# A helical minibinder on an EthD domain-containing protein

The surface covered by the binder lies on an EthD domain-containing protein from Streptomyces. It spans helices bearing charged, polar and aromatic side chains, together with neighboring loops and short stretches of strand. The binder is a helical miniprotein of 63 residues.

Target sequence: MSEGDLVGESLYVRFQGTRRSPRGHFPGIFALANGLAREGRLSAEQYRFWRAGNDWYDAHYTNPSHVDPTVYDRDLNPGAVAWFKTSAVRLIERVDGYLELLAAHDVDCERVESTDPGKIIYEDDEQVVVVPWQSDSPRGMVRQPNGPEETPPA

Starting binder sequence: EEEEEEEDLLDEEEMHIYNRILIAVLDEVAAAGGGTPEGRARLTRRLLRRAMRRARARRRARR

The predicted pose of the binder on its target:
């Protein structure tokens, strides 16, 4: 579904937890899974899956910091987070294993979609990095292809 | 304080730098052997905070 943008993918997807971090943002799925590993909660089989999955994403998911080293600078771009483009099917489909891992440990993670997740500060074929709009939750979360999602007054 | 910095590390330097640092720390803790799962997790967090602090310093020096 790509109706809202004539020049490419305009619908973005992020998988994130349901509890805010101390900085006020919902942590992403990789941060949640990495947390399980850091806490020593993964079984040997889960650890092998997690490590192999992270290695796959490291090889196939462009690191924005290699293109723009300031993208995640906390002073310049506070709260910067990455969203997949919906066209990034191979990145998105591999998330299923991570969702199963999190579910096995009762860690809530939800799929959210937005046409306007924030100020885009980096973009490539598969993702955007945004500074979220000033709010308690991402704007445009309930998808409206041509609707009047006027969450930011602009 | 130090735990607050670790919470900041969870945010969004996510797949690339954080992954390699986390894996290296986990391998170091496993190689040390012994301890309880809780003790290993505490050591992992301590080592991770130090490694991330160093990595951030190196990135600032490159700007």
């Amino acid at each position: 579904m790509s109706e809202g943008d004539l020049v490419g993918e305009s619908l973005y997807v992020r998988f994130q937890g349901t509890r805010r971090s101390p900085r006020g943002h919902f942590p992403g799925i990789f941060a949640l899974a990495n947390g399980l590993a850091r806490e020593g909660r993964l079984s040997a089989e889960q650890y092998r899956f997690w490590r192999a999955g992270n290695d796959w994403y490291d090889a196939h998911y462009t690191n924005p910091s290699h293109v723009d080293p300031t993208v995640y600078d906390r002073d310049l771009n506070p709260g910067a987070v990455a969203w997949f483009k919906t066209s990034a099917v191979r990145l998105i489909e591999r998330v299923d294993g991570y969702l199963e891992l999190l579910a096995a440990h009762d860690v809530d993670c939800e799929r959210v979609e937005s046409t306007d997740p924030g100020k885009i500060i980096y973009e490539d074929d598969e993702q955007v990095v945004v500074v979220p709009w000033q709010s308690d939750s991402p704007r445009g979360m309930v998808r409206q292809p041509n609707g009047p999602e006027e969450t930011p007054p602009a | 304080e130090e735990e607050e910095e670790e919470e900041d590390l969870l945010d969004e330097e996510e797949m690339h730098i954080y992954n390699r640092i986390l894996i290296a720390v986990l391998d170091e803790v496993a190689a040390a052997g012994g301890g309880t799962p809780e003790g290993r997790a505490r050591l992992t967090r301590r080592l991770l905070r130090r490694a991330m602090r160093r990595a951030r310093a190196r990135r600032r020096a490159r700007r």

All structures and outcomes here come from a structure prediction model, and real binding may differ. Each variant is built on the best design so far, the incumbent, and compared with it. Every replacement is in the binder.

## L26→F, R45→K and L48→V

With L26→F, R45→K and L48→V together, the variant comes out behind in the prediction. In the starting binder, L26 of the third helix rests against target W50. On the binder's fourth helix, R45 and L48 lie against target R38, and R45 forms a salt bridge with target E39. The variant cannot be placed reliably on the target, so its contacts are unknown and no single replacement can be blamed.

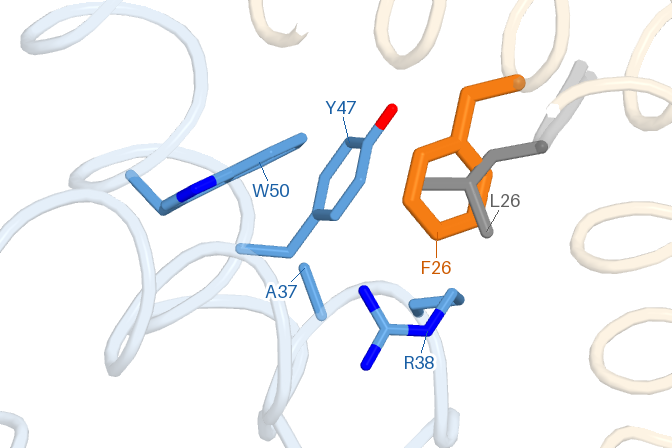
L26→F near target A37, R38, Y47 and W50, with the old side chain in gray, the new one in orange and target residues in blue. Each close-up shows one of several predicted models, with close polar atoms joined by dashes; only those that persist from model to model count as bonds in the text.

## L26→Q

L26→Q alone underperforms in silico. Again the model finds no dependable binding arrangement. Glutamine puts a polar amide where leucine offers hydrocarbon to the ring of target W50, which suggests that this spot needs a nonpolar partner. The starting design remains the incumbent.

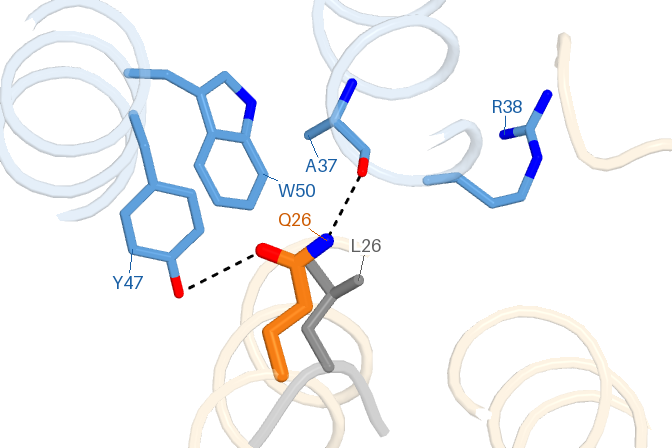
L26→Q with target A37, R38, Y47 and W50.

## E14→K

E14→K leaves predicted affinity essentially unchanged. Neither glutamate nor lysine at this second-helix position keeps a steady hold on the target, which probably explains why reversing the charge matters so little in this pose. The incumbent keeps its glutamate.

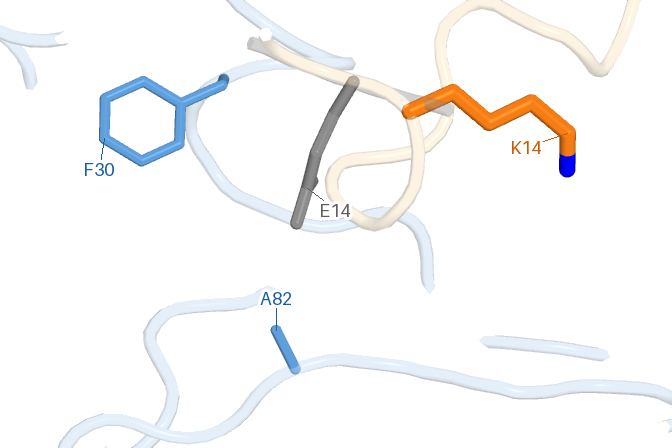
E14→K with target F30 and A82.

## D11→Y and M15→D

The pair D11→Y and M15→D is predicted to boost binding. Binder D11, in the second helix, only grazes target A31, whereas the tyrosine lies against target R23, H25 and G79. In the following loop, binder M15 gives up nonpolar contact with target F30 and Y61, and the aspartate hydrogen-bonds to target S65 and sits against target Y72.

The pose also shifts. Binder E14 takes over the salt bridge to target R14 from binder E12, and binder E13 meets target A31 and pairs with target R38. Binder H16 loses its hydrogen bond to target D58. The gain may reflect this reseating of the acidic segment, and neither replacement can claim it alone. Both enter the incumbent.

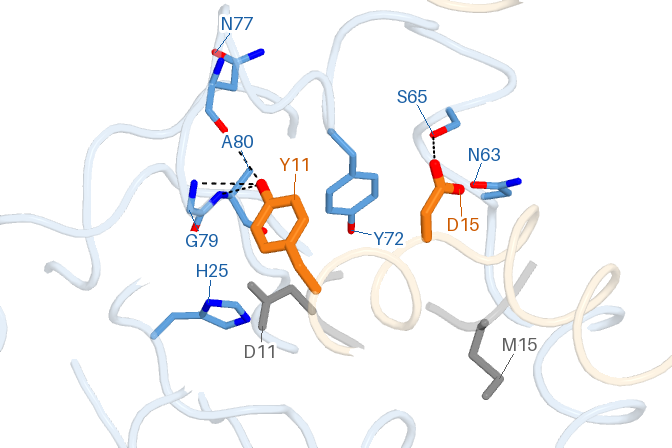
D11→Y and M15→D with target H25, N63, S65, Y72, N77, G79 and A80.

## E7→T, E13→N and E14→N

Predicted affinity decreases with E7→T, E13→N and E14→N. Position 7, in the first helix, has no lasting target contact before or after. Binder N13 loses the salt bridge to target R38 and only brushes the surface. Binder N14 touches target A82 but gives up the salt bridge to target R14, a backbone hydrogen bond to target G28, and contact with target Y72 and V81.

The pose moves, and binder A41 and T44 lose their contacts too. Short, neutral amides cannot supply the glutamates' ion pairs, a likely though not isolated cause. The incumbent stands.

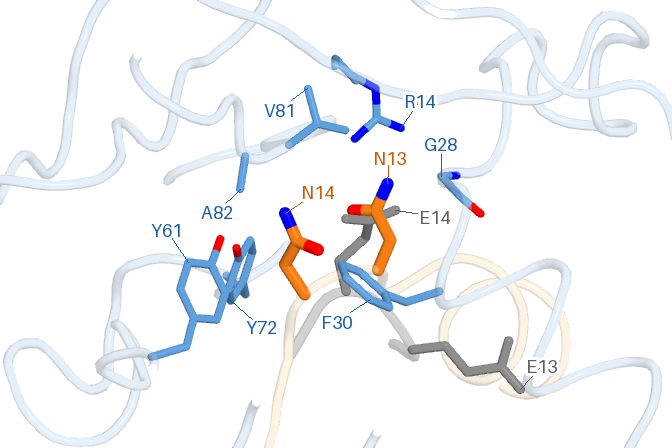
E13→N and E14→N with target R14, G28, F30, Y61, Y72, V81 and A82.

## I23→H

The I23→H variant outperforms the incumbent in silico. Isoleucine at this third-helix position lies against target W50 and R51. Histidine keeps both contacts, extends to target N54, and hydrogen-bonds to target R51 and N54. A flat ring with polar nitrogens appears well suited to this partly aromatic, partly polar patch.

Elsewhere, binder D15 gains a hydrogen bond to target N63, while binder Y11 leaves target R23 and binder E13 loses its salt bridge to target R38. The histidine is carried forward.

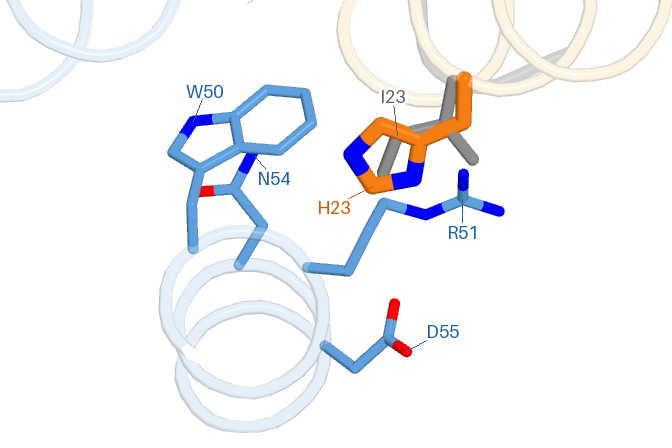
I23→H with target W50, R51, N54 and D55.

## N19→Y, T44→E and R45→Y

Combining N19→Y, T44→E and R45→Y gives a much poorer predicted binder. On the third helix, binder N19 trades a hydrogen bond to target N34 for ring contact with target F30 and N34. On the fourth, binder E44 scarcely reaches target R38, against which the threonine rests, despite the complementary charge. Binder Y45 loses the salt bridge to target E39, and binder A41 also parts from that residue.

A loosened fourth helix is a plausible explanation, although the tyrosine at position 19 may contribute. None of the three is kept.

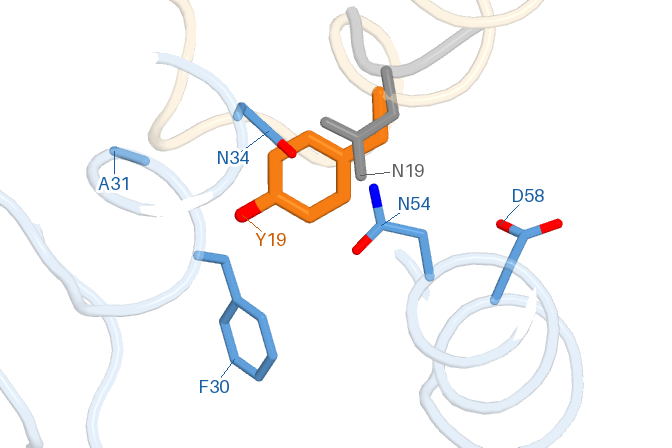
N19→Y with target F30, A31, N34, N54 and D58.

## T44→Y

On its own, T44→Y comes out far behind in the prediction. The tyrosine still lies against target R38, but binder A41 and R45 lose, respectively, their contact and their salt bridge with target E39. A new contact between binder N19 and target N54 does not compensate. The large ring probably keeps the fourth helix from settling close to the target, and the threonine stays.

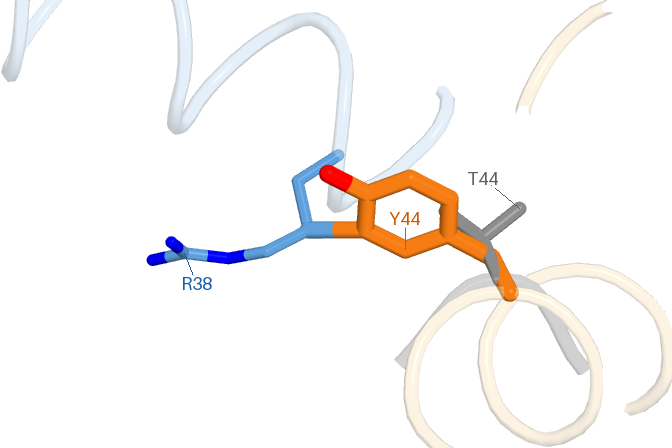
T44→Y with target R38.

## Y11→S, N19→Q and P37→R

Predicted affinity increases with Y11→S, N19→Q and P37→R. By now binder Y11 has no steady target contact, and the serine only skims target P27 and A31. Binder Q19 preserves the hydrogen bond to target N34 and, being longer, rests against both target N34 and N54. In the fourth helix, binder R37 reaches target G40, while the proline has no lasting partner.

Added reach at positions 19 and 37 may account for the gain, but the contributions cannot be separated. All three pass into the new incumbent.

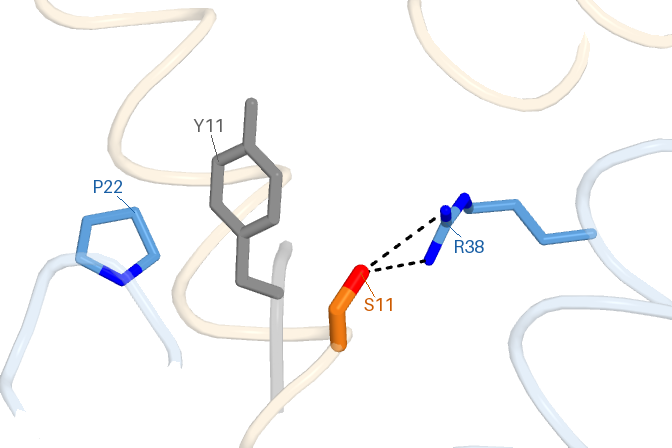
Y11→S with target P22 and R38.

## R20→N and R37→K

R20→N with R37→K is predicted to diminish binding sharply. Binder R20, in the third helix, forms a salt bridge with target D58, which the short, neutral asparagine hardly reaches. Binder K37 keeps the positive charge but only a faint contact with target G40.

The pose shifts: binder H16 and Q19 find new hydrogen bonds, but binder E14 leaves target V81 and binder D15 leaves target S65 and Y72. The lost ion pair is a reasonable suspect, though the lysine's share is unknown. Both arginines are retained.

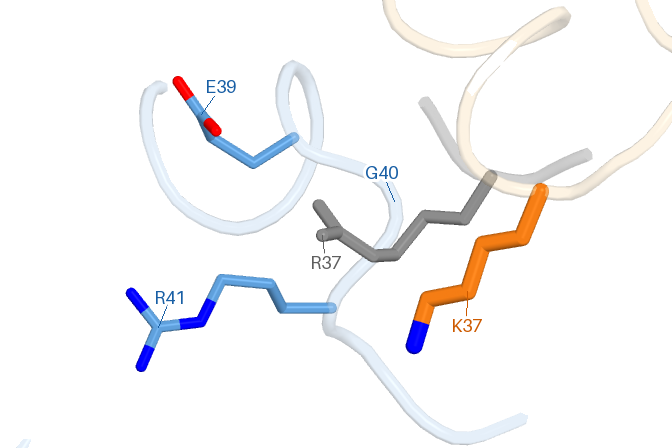
R37→K with target E39, G40 and R41.

## Q19→M

Q19→M yields a better predicted binder. Methionine forgoes the hydrogen bond to target N34 and lies along target N54 and D58. Binder H16 regains its hydrogen bond to target D58, and binder E14 gains one to the backbone of target A82.

A flexible, nonpolar chain can fit against polar residues without bonding to them, and here that fit seems to be worth more than the amide's hydrogen bond. This variant becomes the incumbent.

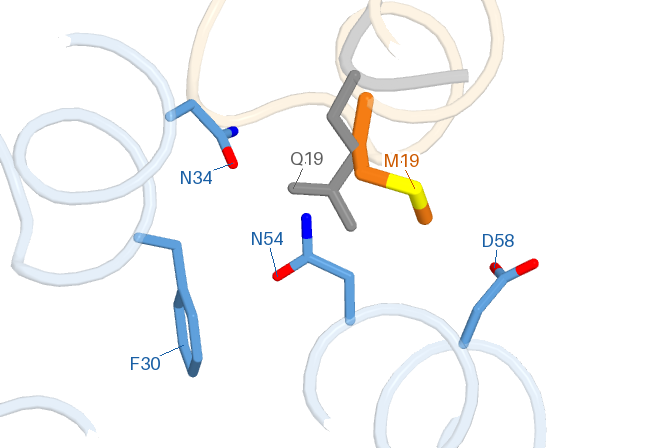
Q19→M with target F30, N34, N54 and D58.

## I17→V

I17→V underperforms in silico. Binder I17, in the third helix, has only glancing contact with target N63 and S65, and valine keeps just the first. The neighboring binder H16 loses its hydrogen bond to target D58. The direct contacts explain little, so isoleucine may act by helping to position its neighbor. It stays in place.

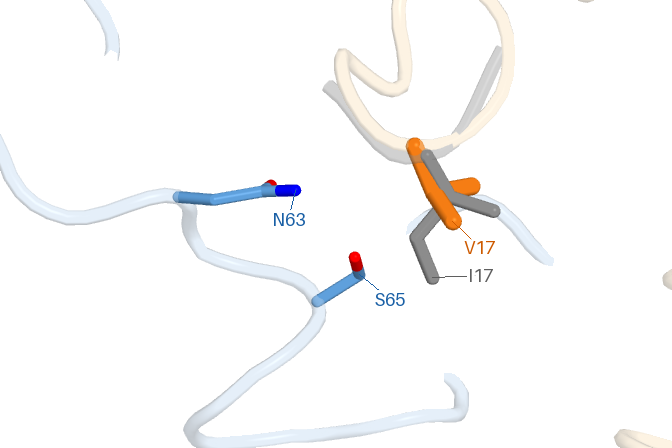
I17→V with target N63 and S65.

## R37→N

With R37→N, predicted affinity falls. The arginine rests against target G40, whereas asparagine makes no steady contact. Glycine leaves its backbone exposed, and a long side chain is probably needed to reach it from here. The incumbent is unchanged.

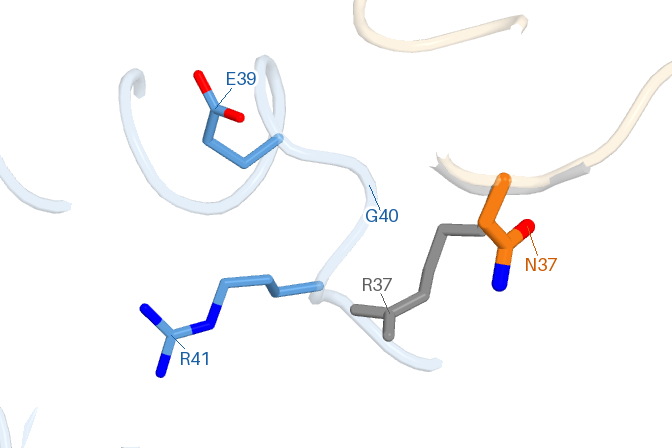
R37→N with target E39, G40 and R41.

## R45→Y

R45→Y, now tried alone, comes out behind in the prediction. The arginine lies across target R38 and E39 and pairs with the latter's carboxylate, while the neutral tyrosine merely grazes target R38. Distant links also disappear: binder E13 to target R38 (a salt bridge the incumbent has recovered), binder D15 to target N63, and binder H16 to target D58. The arginine may thus help steady the whole interface, and it is kept.

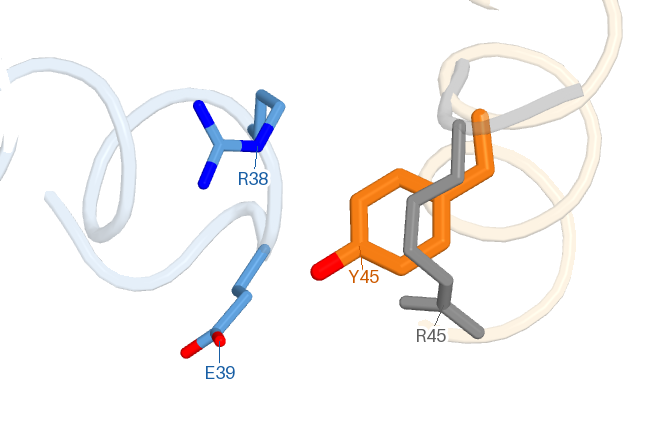
R45→Y with target R38 and E39.

## E4→L, E14→N and Y18→W

Together, E4→L, E14→N and Y18→W greatly lower predicted affinity. Position 4, in the first helix, holds no target contact either way. Binder N14 surrenders the glutamate's links to target R14, Y72, V81 and A82 and just brushes target N63. In the third helix, binder W18 lacks tyrosine's hydroxyl, loses the hydrogen bond to target R38, and finds no stable substitute.

The pose shifts, and binder E13 also lets go of target R38. Losing bonds to both target arginines probably drives the decline, though no one replacement is singled out. The incumbent holds.

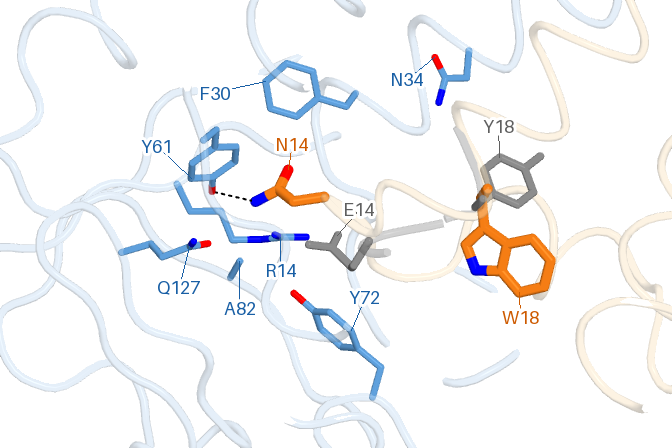
E14→N and Y18→W with target R14, F30, N34, Y61, Y72, A82 and Q127.

## L10→E, H16→F and M19→N

The variant with L10→E, H16→F and M19→N is a poorer predicted binder. Binder L10, in the second helix, rests against target S21 and P27, while the glutamate only grazes target R23. Binder F16 touches target Y57 but cannot reproduce histidine's hydrogen bond to target D58, and it leaves target Y61 and N63. Binder N19 bonds to target N34, giving up methionine's contact with target N54 and D58.

Binder E14 and D15 lose hydrogen bonds as well. Any of the three replacements could contribute, and none is adopted.

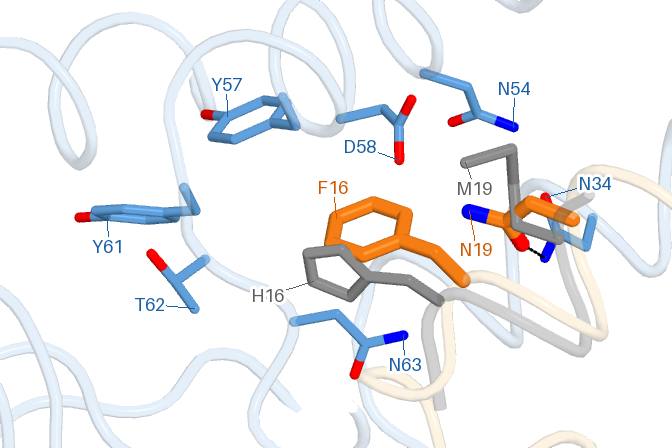
H16→F and M19→N with target N34, N54, Y57, D58, Y61, T62 and N63.

## The final design

The best design overall is the Q19→M variant, a far better predicted binder than the start, with a confidently modelled interface. Its net replacements are D11→S, M15→D, N19→M, I23→H and P37→R.

Final binder sequence: EEEEEEEDLLSEEEDHIYMRILHAVLDEVAAAGGGTREGRARLTRRLLRRAMRRARARRRARR

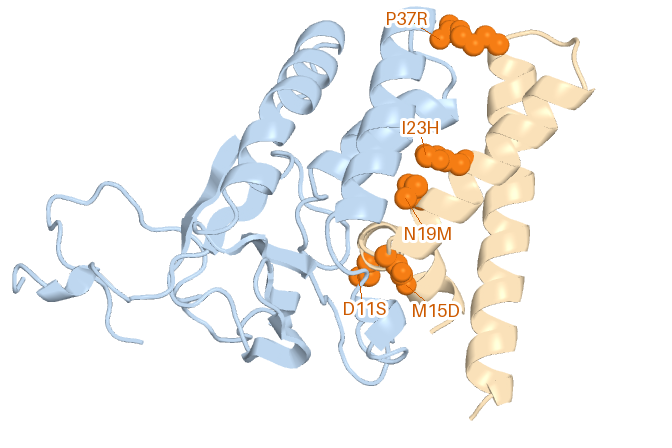
The final complex, with the target in pale blue, the binder in pale orange and side chains that differ from the start as orange spheres.

## What this target wants from a binder

The predictions favor a third helix that mixes close packing with polar bonds. Single replacements support leucine at binder position 26 against target W50, histidine at 23 bonding to target R51 and N54, methionine at 19 along target N54 and D58, and isoleucine over valine at 17. Binder H16 and R20 engage target D58 and binder Y18 bonds to target R38, though these are tested only in combinations. Binder L22 against target W50 and binder D27 paired with target R51 persist untested.

Just before that helix, the favored pose uses acidic side chains: binder E13 and E14 for target R38 and R14, and binder D15 for target N63 and S65. This evidence also comes from combined replacements, and it depends on pose, since the charge at position 14 hardly matters in the starting design.

On the fourth helix, the predictions favor a compact threonine at 44 beside target R38, and arginines at 37 and 45 that reach target G40 and E39. They disfavor tyrosine at 44 or 45, glutamine at 26, and short, neutral side chains in place of the long, charged ones that reach across the interface.